Side-chain swaps in a minibinder for a Photobacterium LRAT domain-containing protein

The target is an LRAT domain-containing protein from Photobacterium.

Target sequence: MQFTHYPAGTVLRVRFSTYWHYGIADGQGCVIHNSKKWREVRREPETEFAEGRAIEVSKIKGDDPDQAVALATSQIGRPYDLLQHNCEQFVREAHGLPAECTQIQRLLAAAAGGYLTLKAESHLERLAGIGMLVGAVSASSEMTPYPKAAAGARLAVGSGLILTTLYRTLLKKR

Starting binder: NLKKAAESLMRLAEKALEKAKKDLKKAEEGEDEDMSEEERQAKIADLRETIARLSIALAITKQNFRDFFQ

The two are predicted to dock like this:
């Protein structure tokens, strides 16, 4: 009897240097995941999914783990897309959740924050950039305790980035 | 109303993004015969930066608009 067998539907994640990779346990020692390496949804043994890394159980859950495995299995062979169909989106979709990628959201906030920090023309813009960097690396990536407040803060940042870009474009037009 | 203001801003950014993409295509194709190569390359670089900034900002704004107002 295997000692590392995860129940069917359990969402698993492994930490790569800058991101988490997600998959769904099938209950039989394999993981179904939207593989960046294979560029498609694949069923692989847990050891191949882990690639020598520690497996963590994700907080992502749905109400019907068997249905999640069935849906994930039906998607084997589906092409990978970083923005529209990646590993986190795949497991959320399988569990009937909104197909969000919190890791991409954090990456975009970090990129915008880094850009402001390096390119800022005022102290206020630089502080905003630093704040975005701190926000992008802080707290649990899967769920936030204050999702509306966090979304509001990120919306304000995104809106500010739009405004500054449009203002710079207008100034360059003359 | 903040929701309407954010919606209008996103629409404006989308229009600006599409215009920047069209202008980039024109500059890459050399449609302005009176522009020097140095001027053309500078315009291309500026348009690519604008497209990158708007693309990132729109992605952040759209995703978090949905999360905040819904």
């Amino acid at each position: 009897m295997q000692f590392t067998h995860y129940p069917a539907g359990t969402v698993l994640r492994v930490r790569f240097s800058t991101y988490w990779h997600y998959g769904i346990a099938d209950g039989q020692g394999c993981v179904i995941h939207n593989s960046k390496k294979w560029r498609e949804v694949r069923r692989e043994p847990e050891t191949e999914f882990a690639e020598g890394r520690a497996i963590e159980v994700s907080k992502i859950k749905g109400d019907d783990p068997d249905q999640a495995v069935a849906l994930a299995t039906s998607q084997i062979g589906r092409p990978y897309d970083l923005l529209q169909h990646n590993c986190e989106q795949f497991v959320r979709e399988a569990h009937g959740l909104p197909a969000e990628c919190t890791q991409i959201q954090r990456l975009l906030a970090a990129a915008a924050g880094g850009y402001l920090t390096l390119k800022a023309e005022s102290h206020l813009e630089r502080l905003a950039g630093i704040g975005m960097l701190v926000g992008a690396v802080s707290a649990s990536s899967e769920m936030t305790p204050y999702p509306k407040a966090a979304a509001g803060a990120r919306l304000a940042v995104g809106s500010g980035l739009i405004l500054t870009t449009l203002y710079r474009t207008l100034l360059k037009k003359r | 109303n903040l929701k309407k203001a954010a919606e209008s801003l996103m629409r404006l950014a989308e229009k600006a993004l599409e215009k920047a993409k069209k202008d980039l295509k024109k500059a890459e194709e050399g449609e302005d015969e009176d522009m020097s190569e140095e001027e053309r390359q500078a315009k291309i670089a500026d348009l690519r930066e604008t497209i990158a900034r708007l693309s990132i900002a729109l992605a952040i704004t759209k995703q978090n608009f949905r999360d905040f107002f819904q």

All structures and outcomes here are computed predictions, and none comes from an experiment.

What does Ala13Val/Ile56Glu do to the starting binder, our first reference? It is predicted to be deleterious. The swaps add a branched side chain to helix 1 and a charge to helix 2. Neither design docks reliably, so contacts cannot explain the drop.

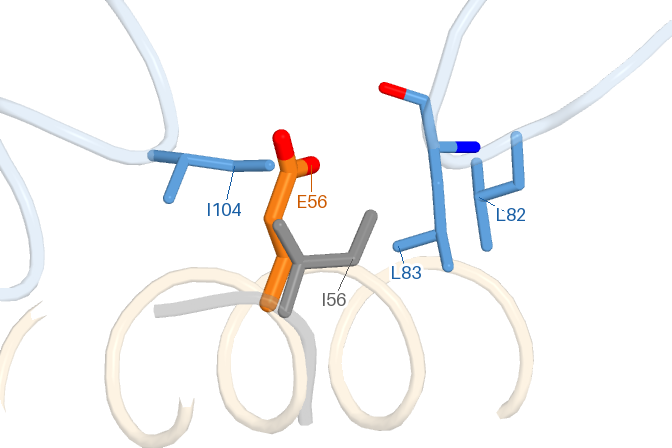
Ile56Glu with target Leu82, Leu83 and Ile104, the old binder overlaid on the new pose; old side chains are gray, new ones orange and target residues blue. The close-ups each come from a single predicted structure, whose polar contacts are dashed; the discussion ignores those that don't recur across predictions.

How does Glu49Asp/Leu54Arg fare? It ranks lower and is dropped. In helix 2, an acid gets shorter and a hydrophobic residue becomes positive, but the binder's placement is too uncertain to blame either.

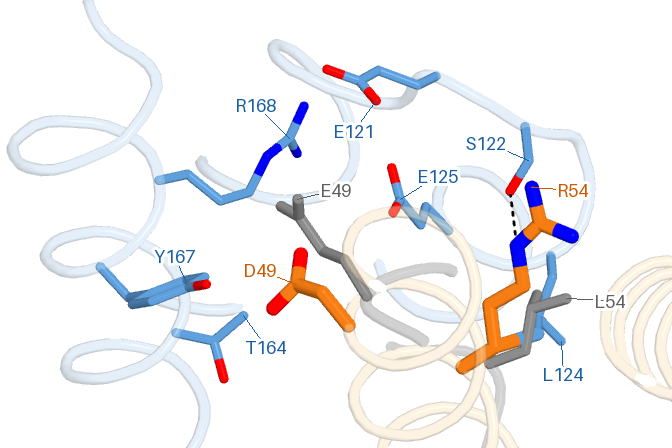
Glu49Asp/Leu54Arg, overlaid, with target residues including Glu121, Glu125 and Arg168.

What about Ala13Leu/Glu49Lys? The prediction is again deleterious. This pair enlarges position 13 and reverses the charge at 49, with no dependable contacts to interpret.

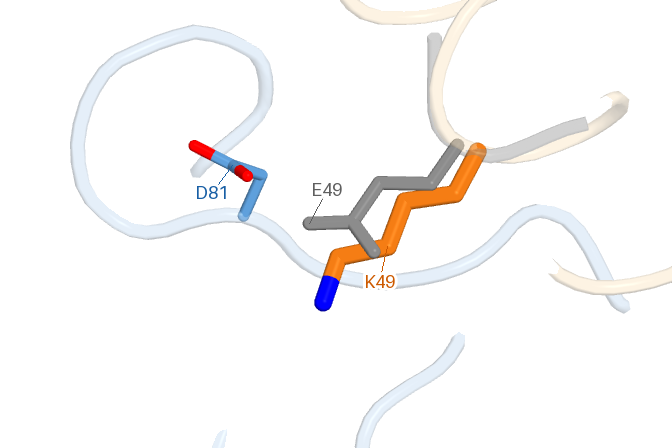
Glu49Lys, overlaid, with target Asp81.

What happens with Leu58Met/Phe69Met? The design ranks below the reference. Both helix 2 positions stay hydrophobic while becoming more flexible, and the binding mode remains unresolved.

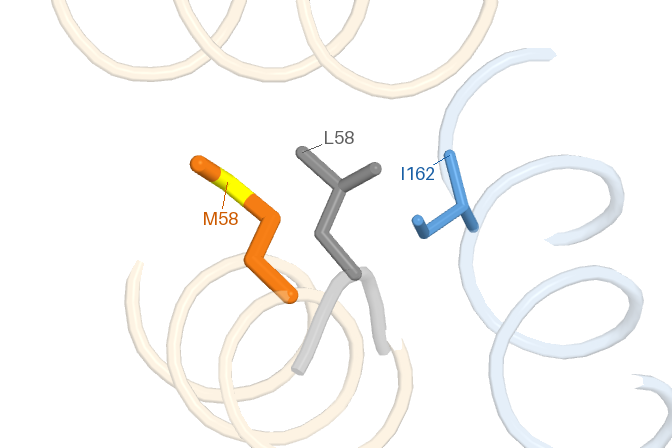
Leu58Met with target Ile162.

Does Glu49Gln make a difference? It is predicted to be neutral, and the start remains the reference. The amide keeps glutamate's length without its charge, which alone does not settle the binder into place.

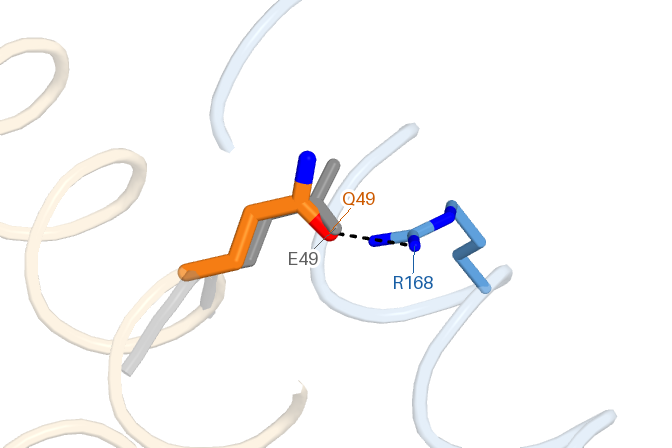
Glu49Gln, overlaid, with target Arg168.

How does Leu9Val/Phe65Met compare? It ranks lower. Helix 1 loses some hydrophobic bulk and helix 2 loses an aromatic ring, while the docking stays uncertain.

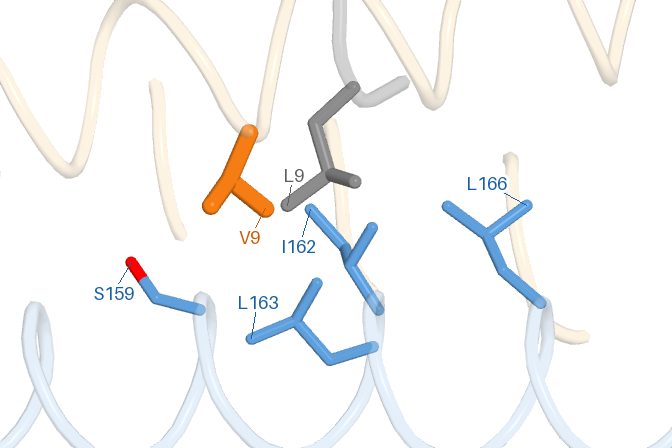
Leu9Val with target Ser159, Ile162, Leu163 and Leu166.

What comes of Asn64Trp/Phe65Leu? A deleterious effect is predicted. A large ring replaces a small amide late in helix 2, and its neighbour turns aliphatic. No trustworthy complex emerges to show why this costs.

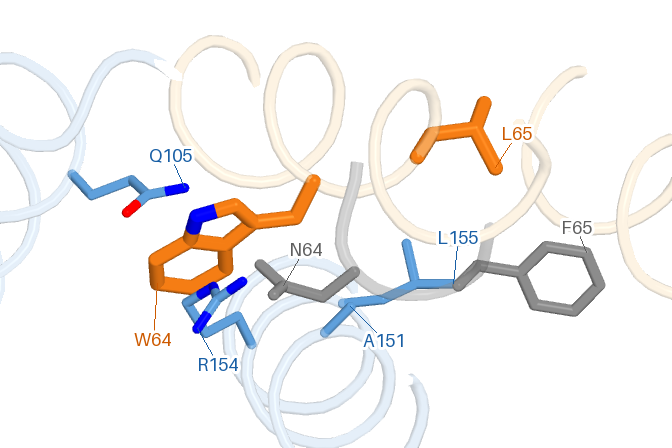
Asn64Trp/Phe65Leu with target Gln105, Ala151, Arg154 and Leu155.

And Asp46Glu/Arg53Lys? This too falls below the reference. Both helix 2 swaps preserve charge, so reach or hydrogen-bonding geometry may matter, though no reliable structure confirms it.

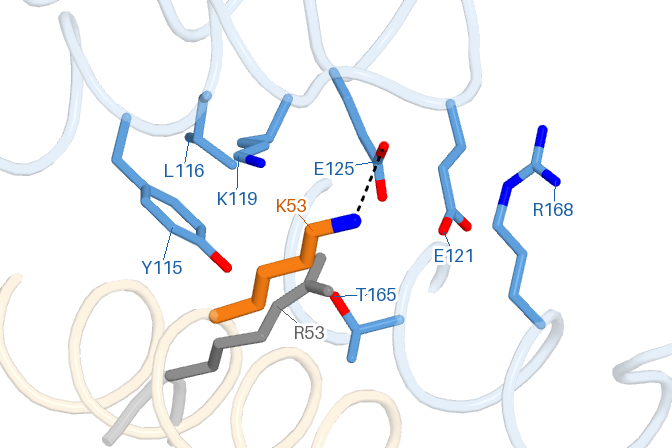
Arg53Lys with target residues including Lys119, Glu121, Glu125 and Thr165.

What does Leu9Val do alone? It is predicted to be deleterious, as it was in company. Valine is shorter than leucine and less suited to a helix. Either could contribute, but the binder still has no firm position to judge from.

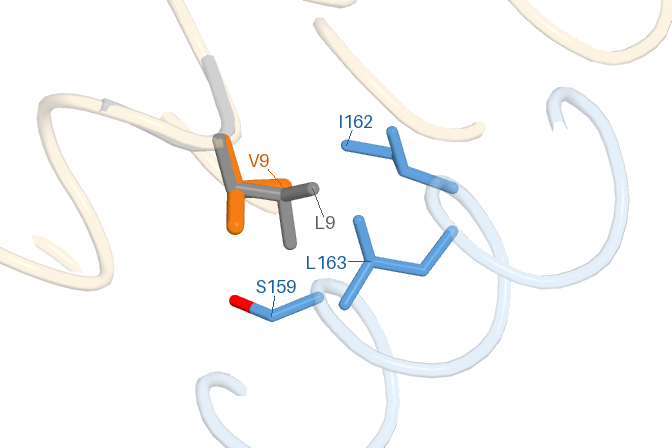
Leu9Val, overlaid, with target Ser159, Ile162 and Leu163.

Where does Leu54His/Thr61Lys land? It ranks lower, leaving the reference unchanged. Helix 2 becomes more polar, and the placement is again too doubtful to offer a reason.

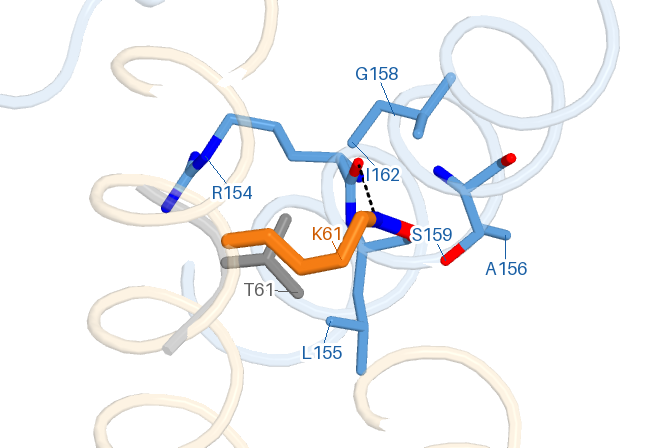
Thr61Lys, overlaid, with target residues including Arg154, Leu155 and Ser159.

What is the effect of Asp67Gly? The modelled interface improves greatly, and this design becomes the reference. The binder now adopts a credible pose, with Gly67, near the end of helix 2, just grazing the target's Pro98, Ala99, Lys148 and Ala151. Glycine offers almost nothing to bind with, so the gain probably comes from removing an obstacle. Aspartate's bulk or charge may have kept the helix from seating here.

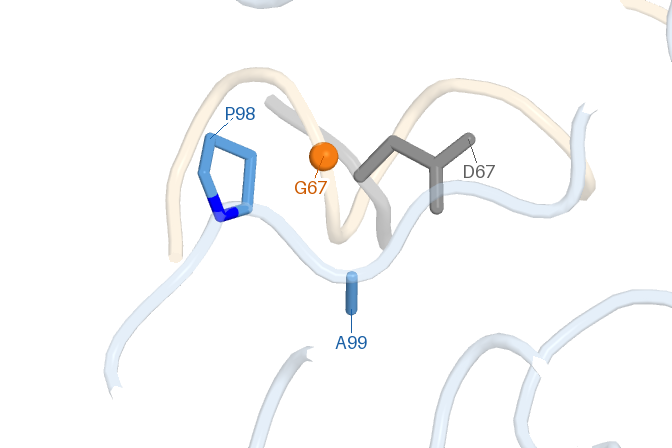
Asp67Gly, overlaid, with target Pro98 and Ala99.

How does Ala57Val/Asn64Met compare with this reference? The modelled interface deteriorates sharply, and the pair is discarded. Binder Ala57 rested on target Leu161 and Ile162, and valine also reaches Thr165. Binder Asn64 hydrogen-bonded to target Gln105 and lay against Ala151, Arg154 and Leu155. Met64 instead meets Val157 and makes a backbone hydrogen bond with Arg154.

The binder shifts, gaining some contacts but pulling its Ala13 off target Ile162 and its Ala52 off Tyr115. Crowding at 57 or the lost amide at 64 could be responsible.

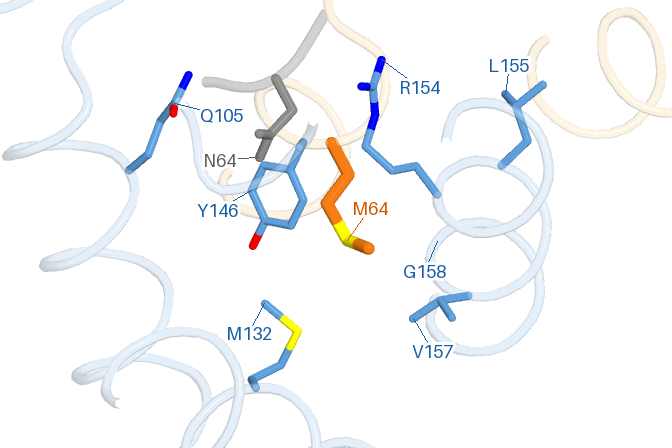
Asn64Met with target residues including Gln105, Arg154, Leu155 and Val157.

What does Glu49Asp/Ala57Gly bring? It is predicted to be beneficial and is carried forward. Binder Glu49 sat unfavourably near target Glu121. Asp49 still does, but adds a hydrogen bond to Tyr115 and a salt bridge to Arg168. Gly57 only skims target Gly158, Leu161 and Ile162. Binder Arg53 trades its hydrogen bond with Thr165 for one to the Lys119 backbone, while binder Asn64 loses its bond to Gln105.

The shorter acid may fit its partners better, or glycine may give the helix room. Credit cannot be divided, and Glu49Asp ranked lower earlier when paired with Leu54Arg.

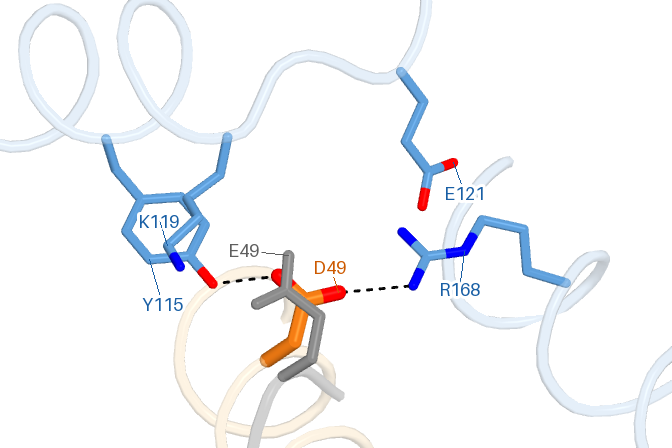
Glu49Asp with target Tyr115, Lys119, Glu121 and Arg168.

What follows from Leu58Val/Phe68Met? The design ranks lower and is set aside. Binder position 58 only brushes target Ile162 either way. Phe68 lay against target Ala151, Gly152 and Leu155, whereas methionine exchanges Ala151 for Lys148. Binder Gln70 also loses a backbone hydrogen bond with Lys148. A flat ring may cover these small residues better, though valine could share the blame.

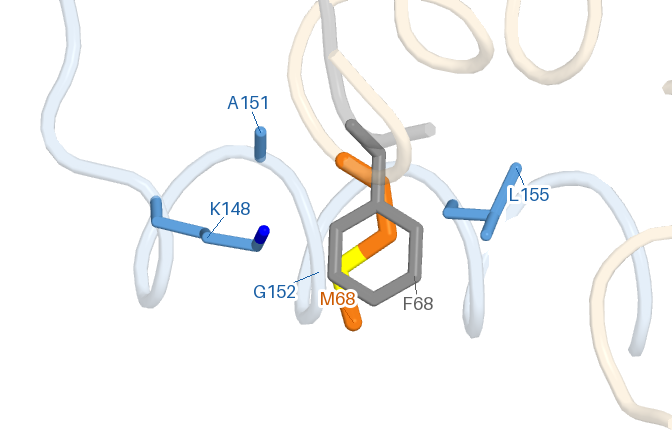
Phe68Met with target Lys148, Ala151, Gly152 and Leu155.

How does Lys62Arg/Gln63Leu turn out? The modelled interface improves, giving a new reference. Arg62 keeps lysine's contacts with target Leu83 and Gln84. Gln63 touched target Ile104 and Leu108, while Leu63 nestles among Leu83, Ile104 and Gln105. Binder Leu12 gains target Leu166, and binder Asn64 switches its hydrogen bond from Arg154 back to Gln105. Leucine plausibly suits this largely hydrophobic patch, but neither swap is tested alone.

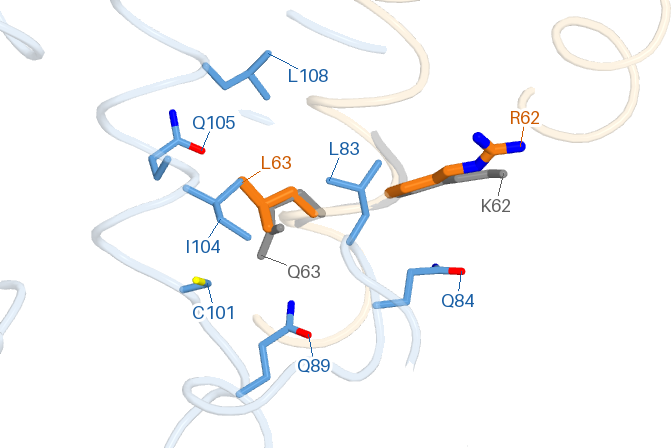
Lys62Arg/Gln63Leu with target residues including Leu83, Gln84, Ile104 and Gln105.

What about Leu58Val/Phe65Asp? It is predicted to be strongly deleterious and is not kept. Binder Leu58 now sits against target Ile162, which valine hardly reaches. Phe65 lightly touched target Gln84 and Leu155, and aspartate finds no lasting partner. Binder Leu12 loses target Leu166, Ile60 loses Leu108, and Arg53 moves its hydrogen bonding from Lys119 to Thr164 and Thr165. Such small direct losses hardly explain the size of the drop, so the swaps may also disturb the binder's own packing.

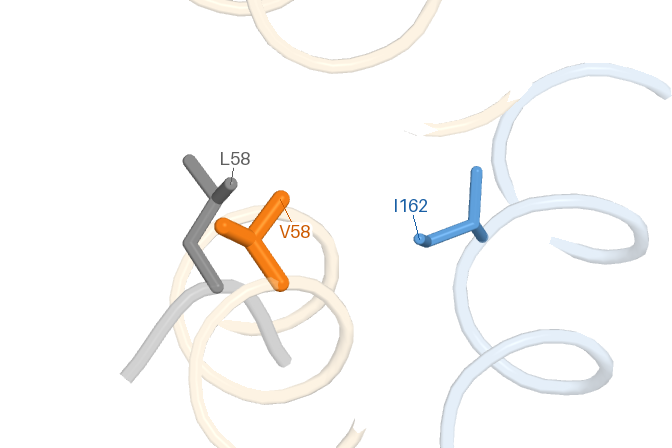
Leu58Val with target Ile162.

Does Arg62His/Phe65Trp change the picture? The predicted effect is neutral, so the reference stands. His62 keeps the contacts with target Leu83 and Gln84 and adds hydrogen bonding to Gln84. Trp65 is as peripheral as phenylalanine was. Meanwhile, binder Leu12 leaves target Leu166 and binder Thr61 loses its bond to the Ser159 backbone, so gains and losses may cancel.

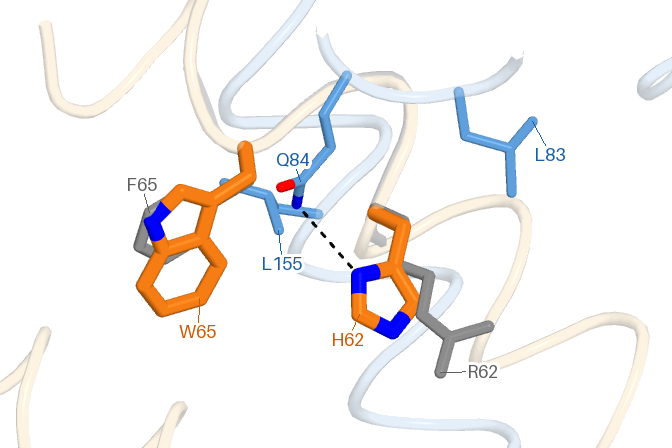
Arg62His/Phe65Trp with target Leu83, Gln84 and Leu155.

What does Leu63Ile do? It ranks lower and is not adopted. Isoleucine retains target Leu83 and Ile104 but loses Gln105. The two side chains are isomers, so shape is the likely cause: branching next to the backbone may fit this patch, or the helix, less well.

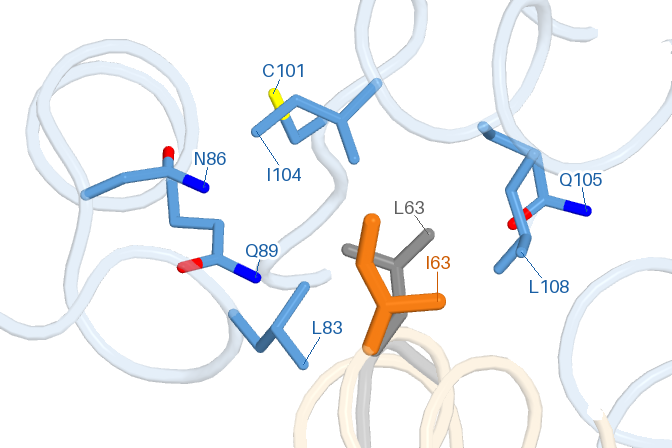
Leu63Ile with target residues including Leu83, Ile104, Gln105 and Leu108.

The best design overall carries Glu49Asp/Ala57Gly/Lys62Arg/Gln63Leu/Asp67Gly. It ranks far above the start, and its interface is predicted with confidence.

Final binder: NLKKAAESLMRLAEKALEKAKKDLKKAEEGEDEDMSEEERQAKIADLRDTIARLSIGLAITRLNFRGFFQ

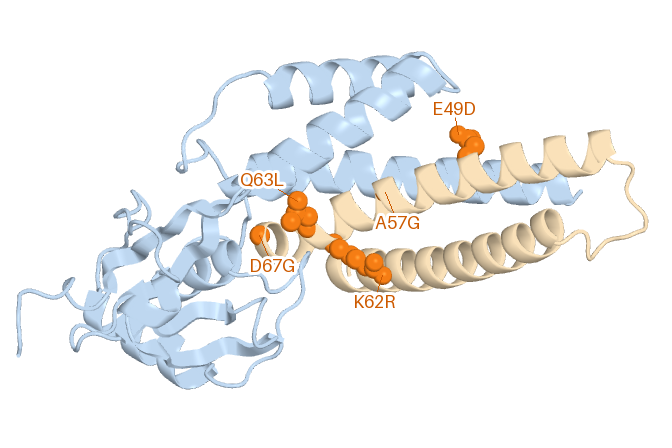
The final complex, with the target pale blue, the binder pale orange and the changed side chains as orange spheres.

The predictions favor a binder that lays helix 2 along the target's hydrophobic helical surface. Binder Leu54, Ile56, Leu58 and Ile60 between them cover target Leu108, Tyr115, Leu161, Ile162 and Leu166, supported from helix 1 by Leu9, Leu12 and Ala13. Further along, leucine is preferred over isoleucine at binder position 63, beside target Leu83 and Ile104, and binder Phe68 and Phe69 cover target Leu155. Glycine at binder position 67 has the clearest support. Glycine also appears to suit 57, though it arrives with a second swap.

Polar contacts complete the modelled interface. The acids at binder 46 and 49 pair with target Lys172 and Arg168, and the arginines at 53 and 66 with target Glu125 and Glu93. Binder Thr61 and Asn64 hydrogen-bond to the target's Ser159 backbone and Gln105.

The predictions argue against aspartate at binder position 67 and valine at 9. With less certainty, since these swaps come in pairs, they also disfavor added bulk at 57 or 64, shortening Leu58, losing the rings at 65, 68 or 69, and putting charge in place of Leu54 or Ile56.